# Mutating an antibody Fv against a bacterial YdhG-like domain-containing protein

Target (unprefixed residues): MATMQPKSTRKPPEPSDDHAPIAAWIKSTMPDLQPILAHLDGQIRKALPEASYALKWKKAYYGLPDKGWVIELVAYDVSVNVVFFAGAKFDPPPPLGEGSRYVKVRSLEEAKATTVASWIGQAGEHPGWK

Starting Fv (heavy chain H:, light chain L:, each numbered sequentially): VH: EVQLQESGPGLVKPSETLSLTCTVSGFSVSKRFVSWVRQPPGKGLEWLGVMFYYAGPFYNSVFKSRLTISKDNSKNQVSLKLSSVTAADTAVYYCARSENWDSILFYWGQGTLVTVSS VL: DIVLTQSPDSLAVSLGERATINCRASESVYGILYNNLHWFQQKPGQPPKLLIYRASNRASGIPDRFSGSGSRTDFTLTISSLQAEDVAVYYCHQNVRLPLTFGGGTKVEIK

Backbone model:
């Protein structure tokens, strides 16, 4: 087996208007996370009606014209990370990460917090990962 | 300096529609949150609803069948309409907004008294 | 809906003495970062004025005799040395989840 030094660079996923892969991905996550992901997905789509989608590396991506990818969802066993590619510019910034910042959501009640809704709205105002 | 100013008729007849406008300076309503709050004379504060920039308005369920909140981005205004008013709708009406992206009501207008009377 | 219950409904305090106002939430107001419980002061004929946000942070221009404490469901506003200009009605308010709600108010007077 050949050993190669890993490359740290990824290219942004190709956008699609097709939401079905994200819907299917949600159904494949841990059962307790599915309501959390469904709420966040619905909230993102309502706030960003022009969003395009991608599912890559087991992560859901939401993008906007001329801004690239602005939100990423990642499902773990007991929590969902909501990643904001421009999160360092938000007010307040999400608590984790550096340039791309994120928050861990562990319950439906947390997903419904107005702060999360505010961050989703802010994501639509900034360029993300192009 | 951020300012909010409520405007509209001070007197409204029963069964008619109360219509108010909040004009905001120093902040764009197209990208921010504005709430309407009212206070009947001698009573506490009642939150009526909020205009979110990215979604539609959200209403207090007590008022939802009679309440319309809308915005006009070109005039930097958020409007309130409350239909089928009764004397119980007599109150000082305030618009209020956050300083930033959260919904903490940092800034309030002076309020406008609306009296519902024949 | 999150119900905020203030106590007492009214409070008479001697000039220079401590005033304490409580607010209990029917559900935790801790969202995902902060306790989203705020305190407002309202004098007659004026709009409410923000005193304390996120349980314990004084708003700009608010004297340090005003302080807030508490978490999740139980919160306290304290005026360490009541002054004449502090005669007002005080409201707690939550913005953690819709609909936004206010407490019933606490009237503070000079004894």
């Amino acid at each position: 087996m050949a050993t190669m030094q890993p490359k740290s660079t990824r290219k942004p996923p190709e956008p699609s208007d097709d939401h079905a892969p994200i819907a299917a991905w949600i159904k494949s996550t841990m059962p307790d996370l599915q309501p959390i992901l469904a709420h966040l997905d619905g909230q993102i789509r309502k706030a960003l009606p022009e969003a395009s989608y991608a599912l890559k590396w087991k992560k859901a991506y939401y993008g906007l014209p001329d801004k690239g990818w602005v939100i990423e969802l990642v499902a773990y066993d007991v929590s969902v990370n909501v990643v904001f590619f421009a999160g360092a510019k938000f007010d307040p910034p999400p608590p984790l990460g550096e340039g791309s910042r994120y928050v861990k959501v562990r319950s439906l009640e947390e997903a419904k917090a107005t702060t999360v809704a505010s961050w989703i709205g802010q994501a639509g105002e900034h360029p993300g990962w192009k | 300096e951020v300012q909010l100013q409520e405007s509209g008729p001070g007197l409204v007849k029963p069964s008619e529609t109360l219509s108010l406008t909040c004009t905001v300076s120093g902040f764009s309503v197209s990208k921010r949150f504005v709430s309407w709050v009212r206070q009947p004379p001698g009573k506490g504060l009642e939150w009526l609803g909020v205009m979110f920039y990215y979604a539609g308005p959200f209403y207090n369920s007590v008022f939802k069948s009679r309440l319309t909140i809308s915005k006009d981005n070109s005039k930097n205004q958020v409007s309130l309409k409350l239909s089928s008013v009764t004397a119980a709708d007599t109150a000082v009406y305030y618009c209020a907004r956050s300083e930033n992206w959260d919904s903490i009501l940092f800034y309030w207008g002076q309020g406008t008294l609306v009296t519902v009377s024949s | 809906d999150i119900v905020l219950t203030q106590s007492p409904d009214s409070l008479a305090v001697s000039l220079g003495e401590r005033a304490t106002i409580n607010c209990r939430a029917s559900e935790s107001v801790y969202g995902i970062l902060y306790n989203n419980l705020h305190w407002f002061q309202q004098k007659p004929g004026q709009p409410p004025k923000l005193l304390i946000y996120r349980a314990s942070n004084r708003a700009s221009g608010i004297p340090d005799r005003f302080s807030g404490s508490g978490s999740r469901t139980d919160f306290t506003l304290t005026i360490s040395s009541l002054q004449a200009e502090d005669v007002a009605v005080y409201y707690c308010h939550q913005n953690v989840r819709l609909p936004l709600t206010f407490g019933g108010g606490t009237k503070v007077e000079i004894k």

All structures and binding effects here are computed rather than measured, and may be mistaken.

## H:tryptophan 101 to threonine, L:glycine 31 to isoleucine

What happens to affinity when these mutations enter the starting design?

Result: Predicted affinity falls sharply, and no reliable complex emerges. H:Trp101 originally lies against Asp91 and Gln122, while L:Gly31 grazes Glu110 and Ala113. Shrinking the first or crowding the second could be responsible.

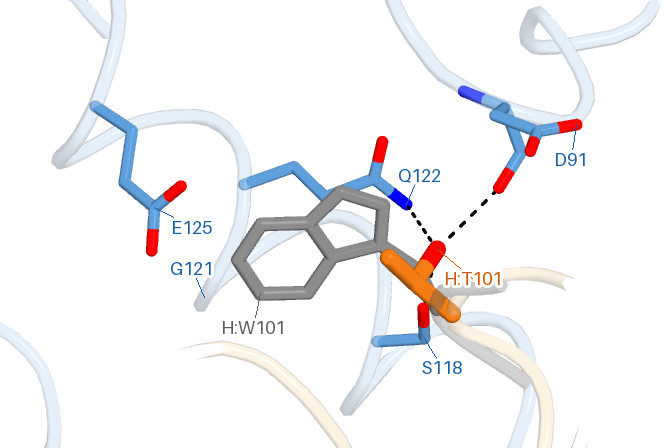
H:tryptophan 101 to threonine near Asp91 and Gln122, with the old side chain gray, the new one orange and target residues blue. Here and below, any dashes link polar atoms that lie close in one sampled model; the description keeps to bonds found in a majority of the models.

## H:lysine 31 to arginine, L:valine 96 to histidine

Does this variant bind more tightly than the starting design?

Result: No; predicted binding is far weaker, with no dependable pose. Arginine keeps the charge that pairs H:Lys31 with Glu125, so histidine may be disturbing the backbone hydrogen bond between L:Val96 and Thr114.

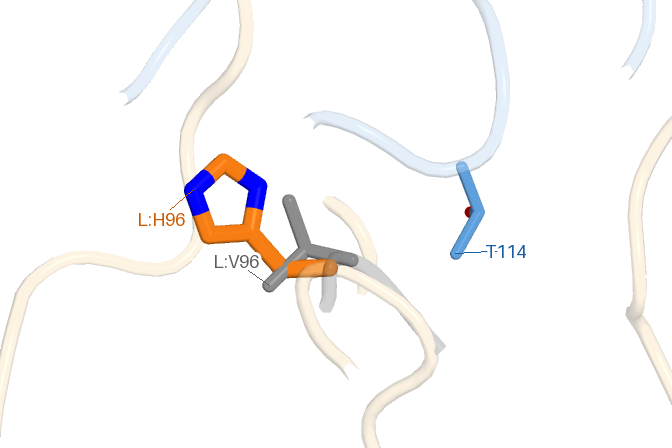
L:valine 96 to histidine beside Thr114, overlaid on the earlier pose.

## L:isoleucine 32 to tyrosine, L:valine 96 to glutamine

How does this variant compare with the starting design?

Result: It is predicted to bind much more weakly, and its placement is uncertain. L:Ile32 normally nestles among Val103, Val105, Thr115, Val116 and Trp119, a largely hydrophobic patch where tyrosine may not fit. Replacing L:Val96 could also contribute.

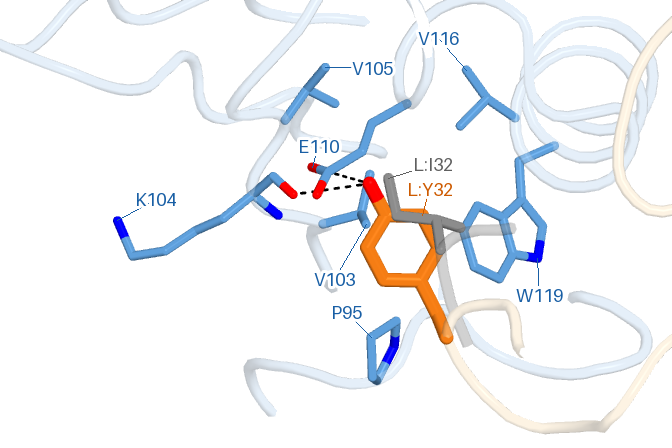
L:isoleucine 32 to tyrosine near Val103, Val116 and Trp119.

## H:tryptophan 101 to tyrosine, L:leucine 33 to threonine

What do these mutations do to affinity?

Result: Predicted affinity falls. H:Tyr101 keeps Gln122 and the backbone hydrogen bond to Ser118 but loses Asp91. L:Thr33 only brushes Pro95 and Trp119, which leucine covered, so reduced packing is a plausible cause.

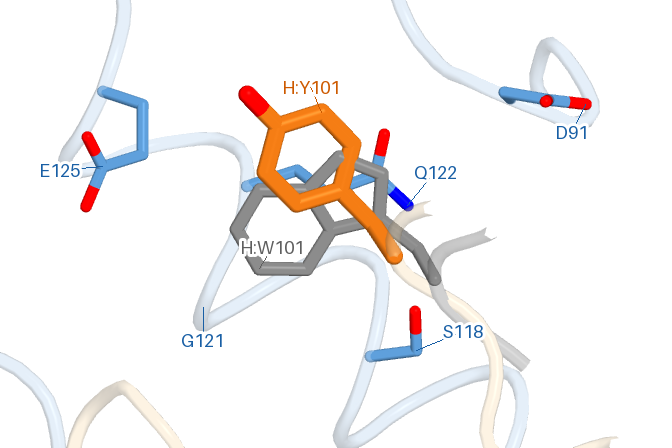
H:tryptophan 101 to tyrosine near Asp91, Ser118 and Gln122.

## H:tyrosine 53 to serine, H:tyrosine 54 to asparagine

Does this pair tighten binding?

Result: No, predicted binding is essentially unchanged, so the starting design stays. The rings' packing on Ala47, Ala117 and Gly121 disappears, and L:Ile32 loses some contacts. Neighbors may compensate: H:Phe52 reaches Ala117, and the H:Ala55 backbone hydrogen-bonds to Lys46.

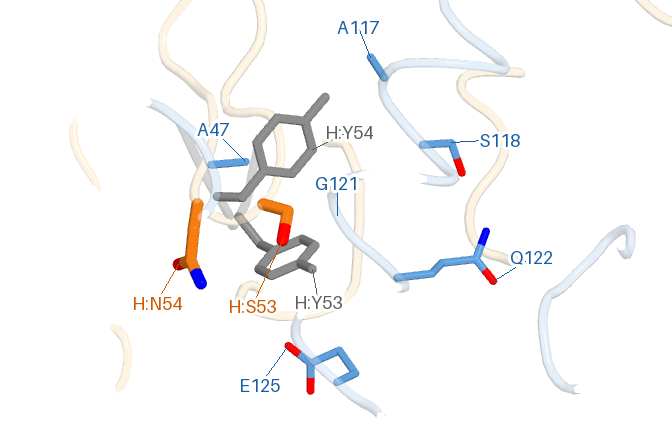
H:tyrosine 53 to serine and H:tyrosine 54 to asparagine near Ala47, Ala117 and Gly121.

## H:asparagine 100 to glutamate, L:isoleucine 32 to valine

How does this variant bind relative to the starting design?

Result: Far more weakly in the prediction, with no convincing pose. H:Asn100 hydrogen-bonds to Asp91, which would probably repel glutamate, and valine offers the hydrophobic patch one carbon fewer.

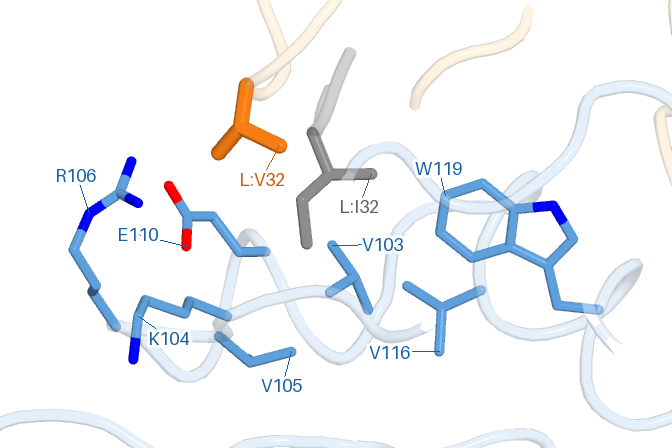
L:isoleucine 32 to valine near Val103, Val116 and Trp119, overlaid on the earlier pose.

## H:tyrosine 54 to leucine, H:phenylalanine 58 to serine, H:aspartate 102 to proline, L:leucine 98 to lysine

What happens to affinity with all four?

Result: Predicted affinity drops steeply, leaving no trustworthy pose. Only H:Tyr54 had substantial contacts. Proline might distort the heavy chain's third binding loop, or lysine might place an unpaired charge beside Thr114.

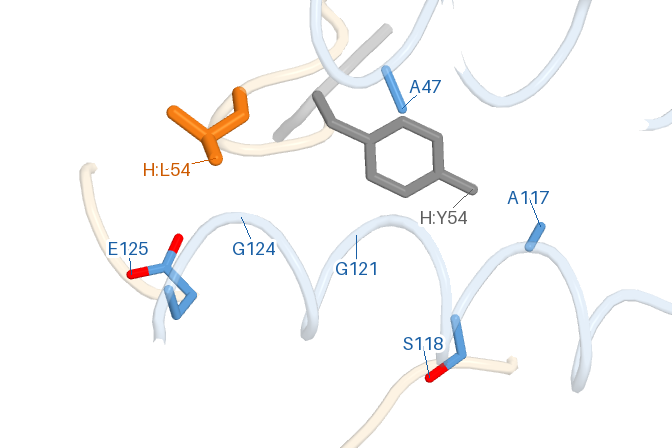
H:tyrosine 54 to leucine near Ala47, Ala117 and Gly121.

## H:phenylalanine 58 to tyrosine, H:tryptophan 101 to methionine

Does this design bind more tightly than the starting one?

Result: Yes, it is predicted to, and it becomes the best design so far. H:Met101 keeps only tryptophan's Gln122 contact here, and H:Tyr58 loses a faint touch on Lys46. Flexible methionine may fit more comfortably, but the contacts do not explain the gain.

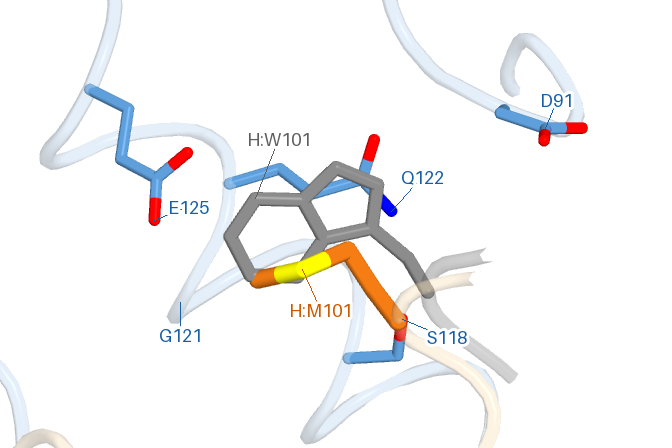
H:tryptophan 101 to methionine near Asp91 and Gln122.

## L:asparagine 36 to glutamine, L:leucine 98 to phenylalanine

How does this variant compare with the best design so far?

Result: It is predicted to bind more tightly, and both mutations carry forward. Both old residues were marginal contacts. Now the longer glutamine hydrogen-bonds to Thr114 and phenylalanine rests against it, apparently outweighing a lost L:Val96 backbone bond there.

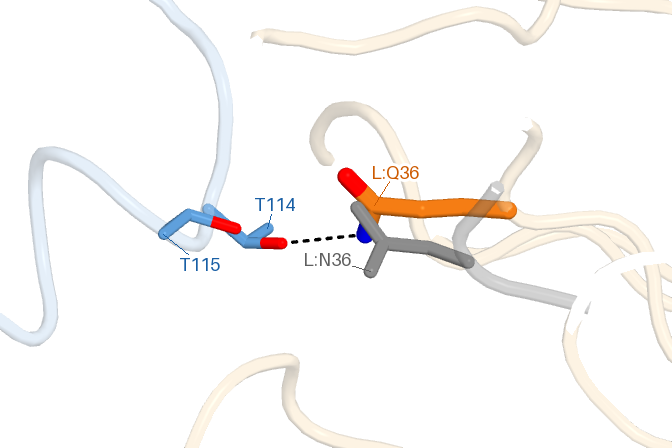
L:asparagine 36 to glutamine near Thr114 and Thr115.

## H:tyrosine 54 to glutamate, H:aspartate 102 to asparagine, L:glycine 31 to arginine, L:arginine 97 to phenylalanine

What do these charge changes do to affinity?

Result: Predicted affinity falls, although L:Arg31 forms a salt bridge with Glu109 and L:Phe97 adds packing on Ala113. H:Glu54 gives up tyrosine's packing and its bond to the Ala117 backbone, H:Asn102 makes no lasting contact, and L:Glu27 approaches the like-charged Glu109. The individual costs cannot be separated.

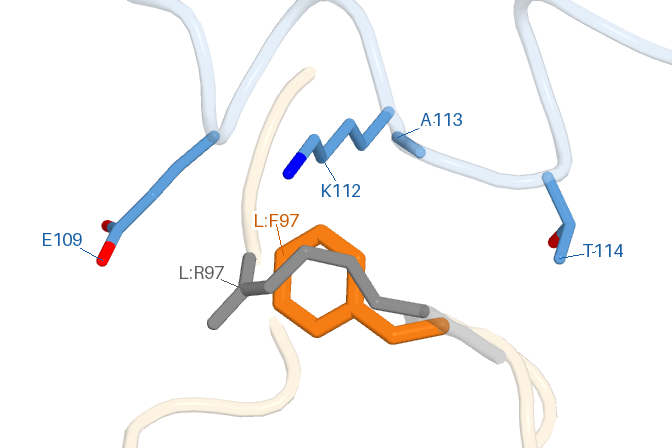
L:arginine 97 to phenylalanine near Glu109, Lys112 and Ala113.

## H:tyrosine 54 to phenylalanine, L:arginine 97 to histidine

Is binding tighter than in the best design so far?

Result: No, predicted binding barely changes, and neither mutation is kept. H:Phe54 still covers Ala47 and Gly121 but lacks the hydroxyl to bond to Ala117. L:His97 retains Lys112 and hydrogen-bonds to the Glu109 backbone, perhaps balancing that loss.

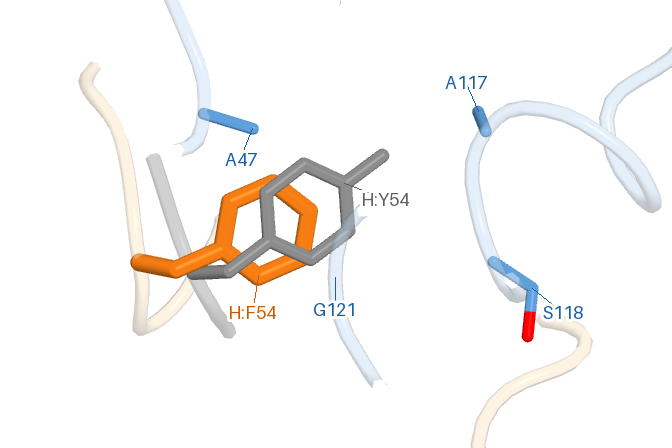
H:tyrosine 54 to phenylalanine near Ala47, Ala117 and Gly121.

## L:valine 96 to leucine, L:phenylalanine 98 to lysine

How does binding compare after these mutations?

Result: It is predicted to be far weaker, without a reliable pose. Both positions meet Thr114, through valine's backbone and phenylalanine's ring. Losing the β-branched valine may reshape the loop, while lysine replaces a flat packing surface with a charge.

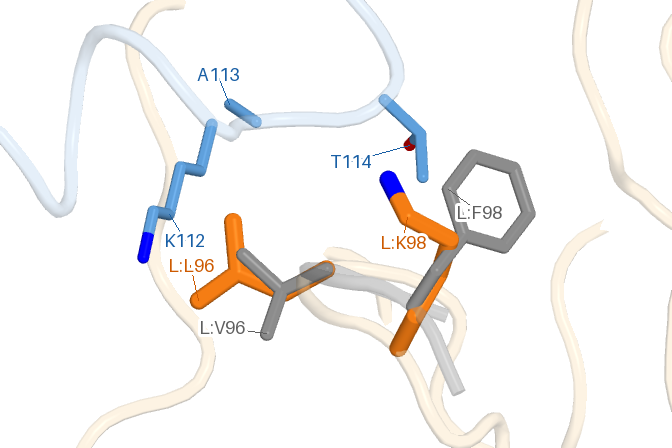
L:valine 96 to leucine and L:phenylalanine 98 to lysine near Thr114.

## H:proline 57 to threonine, L:phenylalanine 98 to tyrosine

What happens to affinity with this pair?

Result: Predicted affinity rises, making this the best design so far. Proline only skimmed Lys46, whereas H:Thr57 hydrogen-bonds to it through the backbone. Nearby, H:Tyr58 bonds to Gln43, H:Phe52 meets Ala117 and H:Phe33 meets Ser118, though H:Tyr54 loses its Ala117 bond. L:Tyr98 packs on Thr114 as before, suggesting the gain lies in the heavy chain.

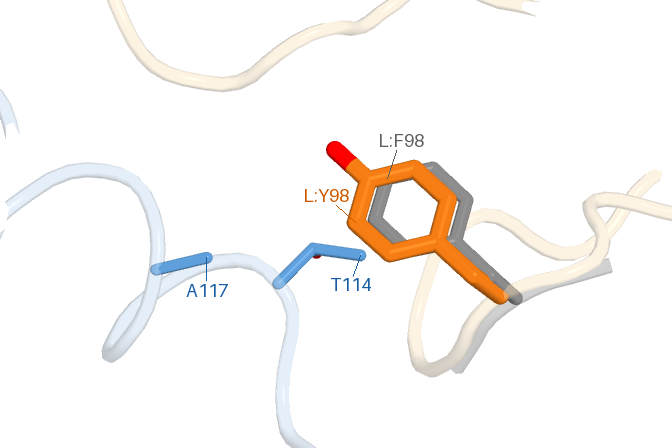
L:phenylalanine 98 to tyrosine near Thr114 and Ala117.

## H:methionine 101 to threonine, L:asparagine 95 to threonine

Do two threonines tighten binding?

Result: No; predicted binding is weaker. L:Thr95 preserves the backbone bond to Thr114. H:Met101 spans Asp91 and Gln122 in the best design so far, but the shorter threonine trades Gln122 for Pro92, and its backbone bond moves from Ser118 to Thr115. Contacts with Gln43, Glu109 and Ala117 also lapse, suggesting a shifted fit.

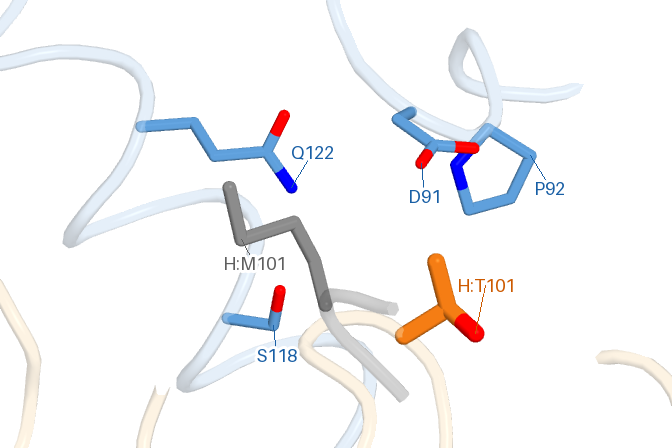
H:methionine 101 to threonine near Asp91, Pro92 and Gln122.

## H:tyrosine 54 to asparagine, L:tyrosine 98 to phenylalanine

How does this variant compare with the best design so far?

Result: It is predicted to bind about equally and is not adopted. H:Asn54 keeps the Gly121 contact and L:Phe98 keeps Thr114, so both tyrosine hydroxyls seem dispensable. Design 13's gain therefore probably comes from H:Thr57.

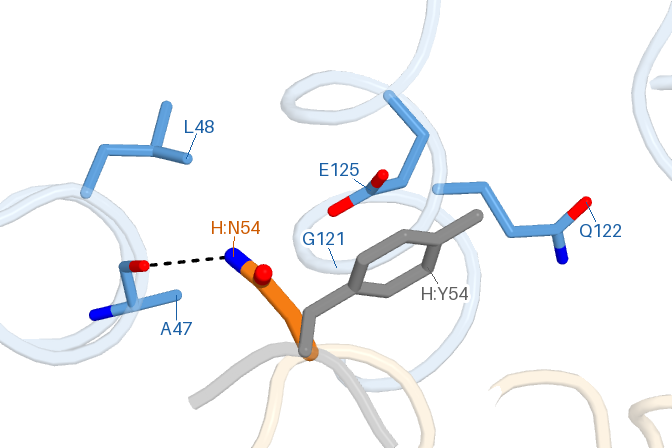
H:tyrosine 54 to asparagine near Ala47 and Gly121.

## H:phenylalanine 33 to tyrosine, H:tyrosine 53 to threonine, H:glycine 56 to threonine, L:tyrosine 98 to phenylalanine

What happens to affinity when these four are introduced?

Result: Predicted affinity rises, and all four are kept. H:Tyr33 adds a hydrogen bond to its existing packing on Ser118, which H:Phe52 now contacts too. The threonines make only glancing contacts, L:Phe98 stays on Thr114, and H:Tyr58 loses its Gln43 bond. The new hydroxyl at H:33 is a plausible contributor, though untested alone.

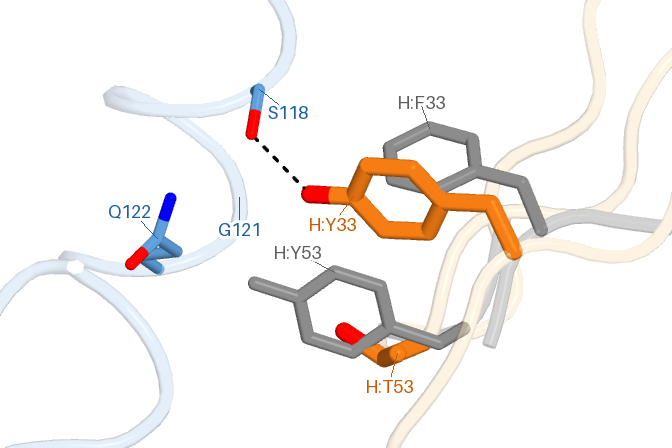
H:phenylalanine 33 to tyrosine and H:tyrosine 53 to threonine near Ser118, Gly121 and Gln122.

## The final design

Design 16 is the overall best, with a confidently modelled interface and much tighter predicted binding than the start. It carries H:Tyr33, H:Thr53, H:Thr56, H:Thr57, H:Tyr58, H:Met101, L:Gln36 and L:Phe98.

Final sequences: VH: EVQLQESGPGLVKPSETLSLTCTVSGFSVSKRYVSWVRQPPGKGLEWLGVMFTYATTYYNSVFKSRLTISKDNSKNQVSLKLSSVTAADTAVYYCARSENMDSILFYWGQGTLVTVSS VL: DIVLTQSPDSLAVSLGERATINCRASESVYGILYNQLHWFQQKPGQPPKLLIYRASNRASGIPDRFSGSGSRTDFTLTISSLQAEDVAVYYCHQNVRFPLTFGGGTKVEIK

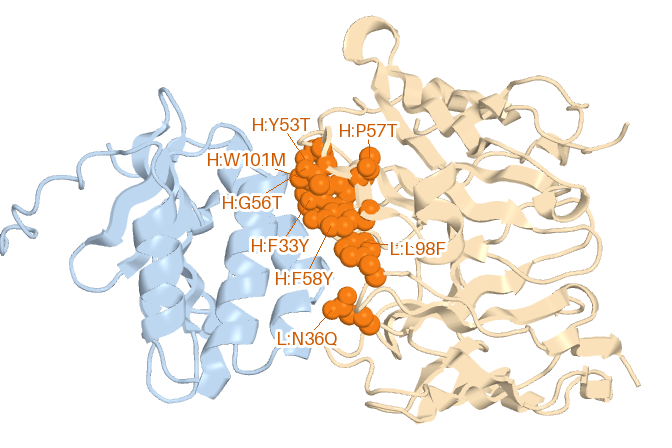
The final complex, with the target pale blue, the binder pale orange and mutated side chains as orange spheres.

## What this target wants

The predictions favor close engagement of the helix that begins around Thr114. That residue takes backbone hydrogen bonds from L:Asn95 and L:Val96, a side-chain bond from L:Gln36 and an aromatic ring at L:98. Ser118 suits the ring and hydroxyl of H:Tyr33, with H:Phe52 alongside.

They also favor aliphatic L:Ile32 and L:Leu33 against Trp119 and its hydrophobic neighbors, neutral H:Asn100 beside Asp91, and a long, flexible H:Met101 reaching Gln122. Threonine appears preferable to proline at H:57, while H:53, H:54 and L:97 tolerate some variety.

The predictions argue against replacing L:Ile32 or L:Val96, and against lysine at L:98, threonine at H:101 or glutamate at H:54 or H:100. Each was tried only alongside other mutations, so these warnings remain inferences.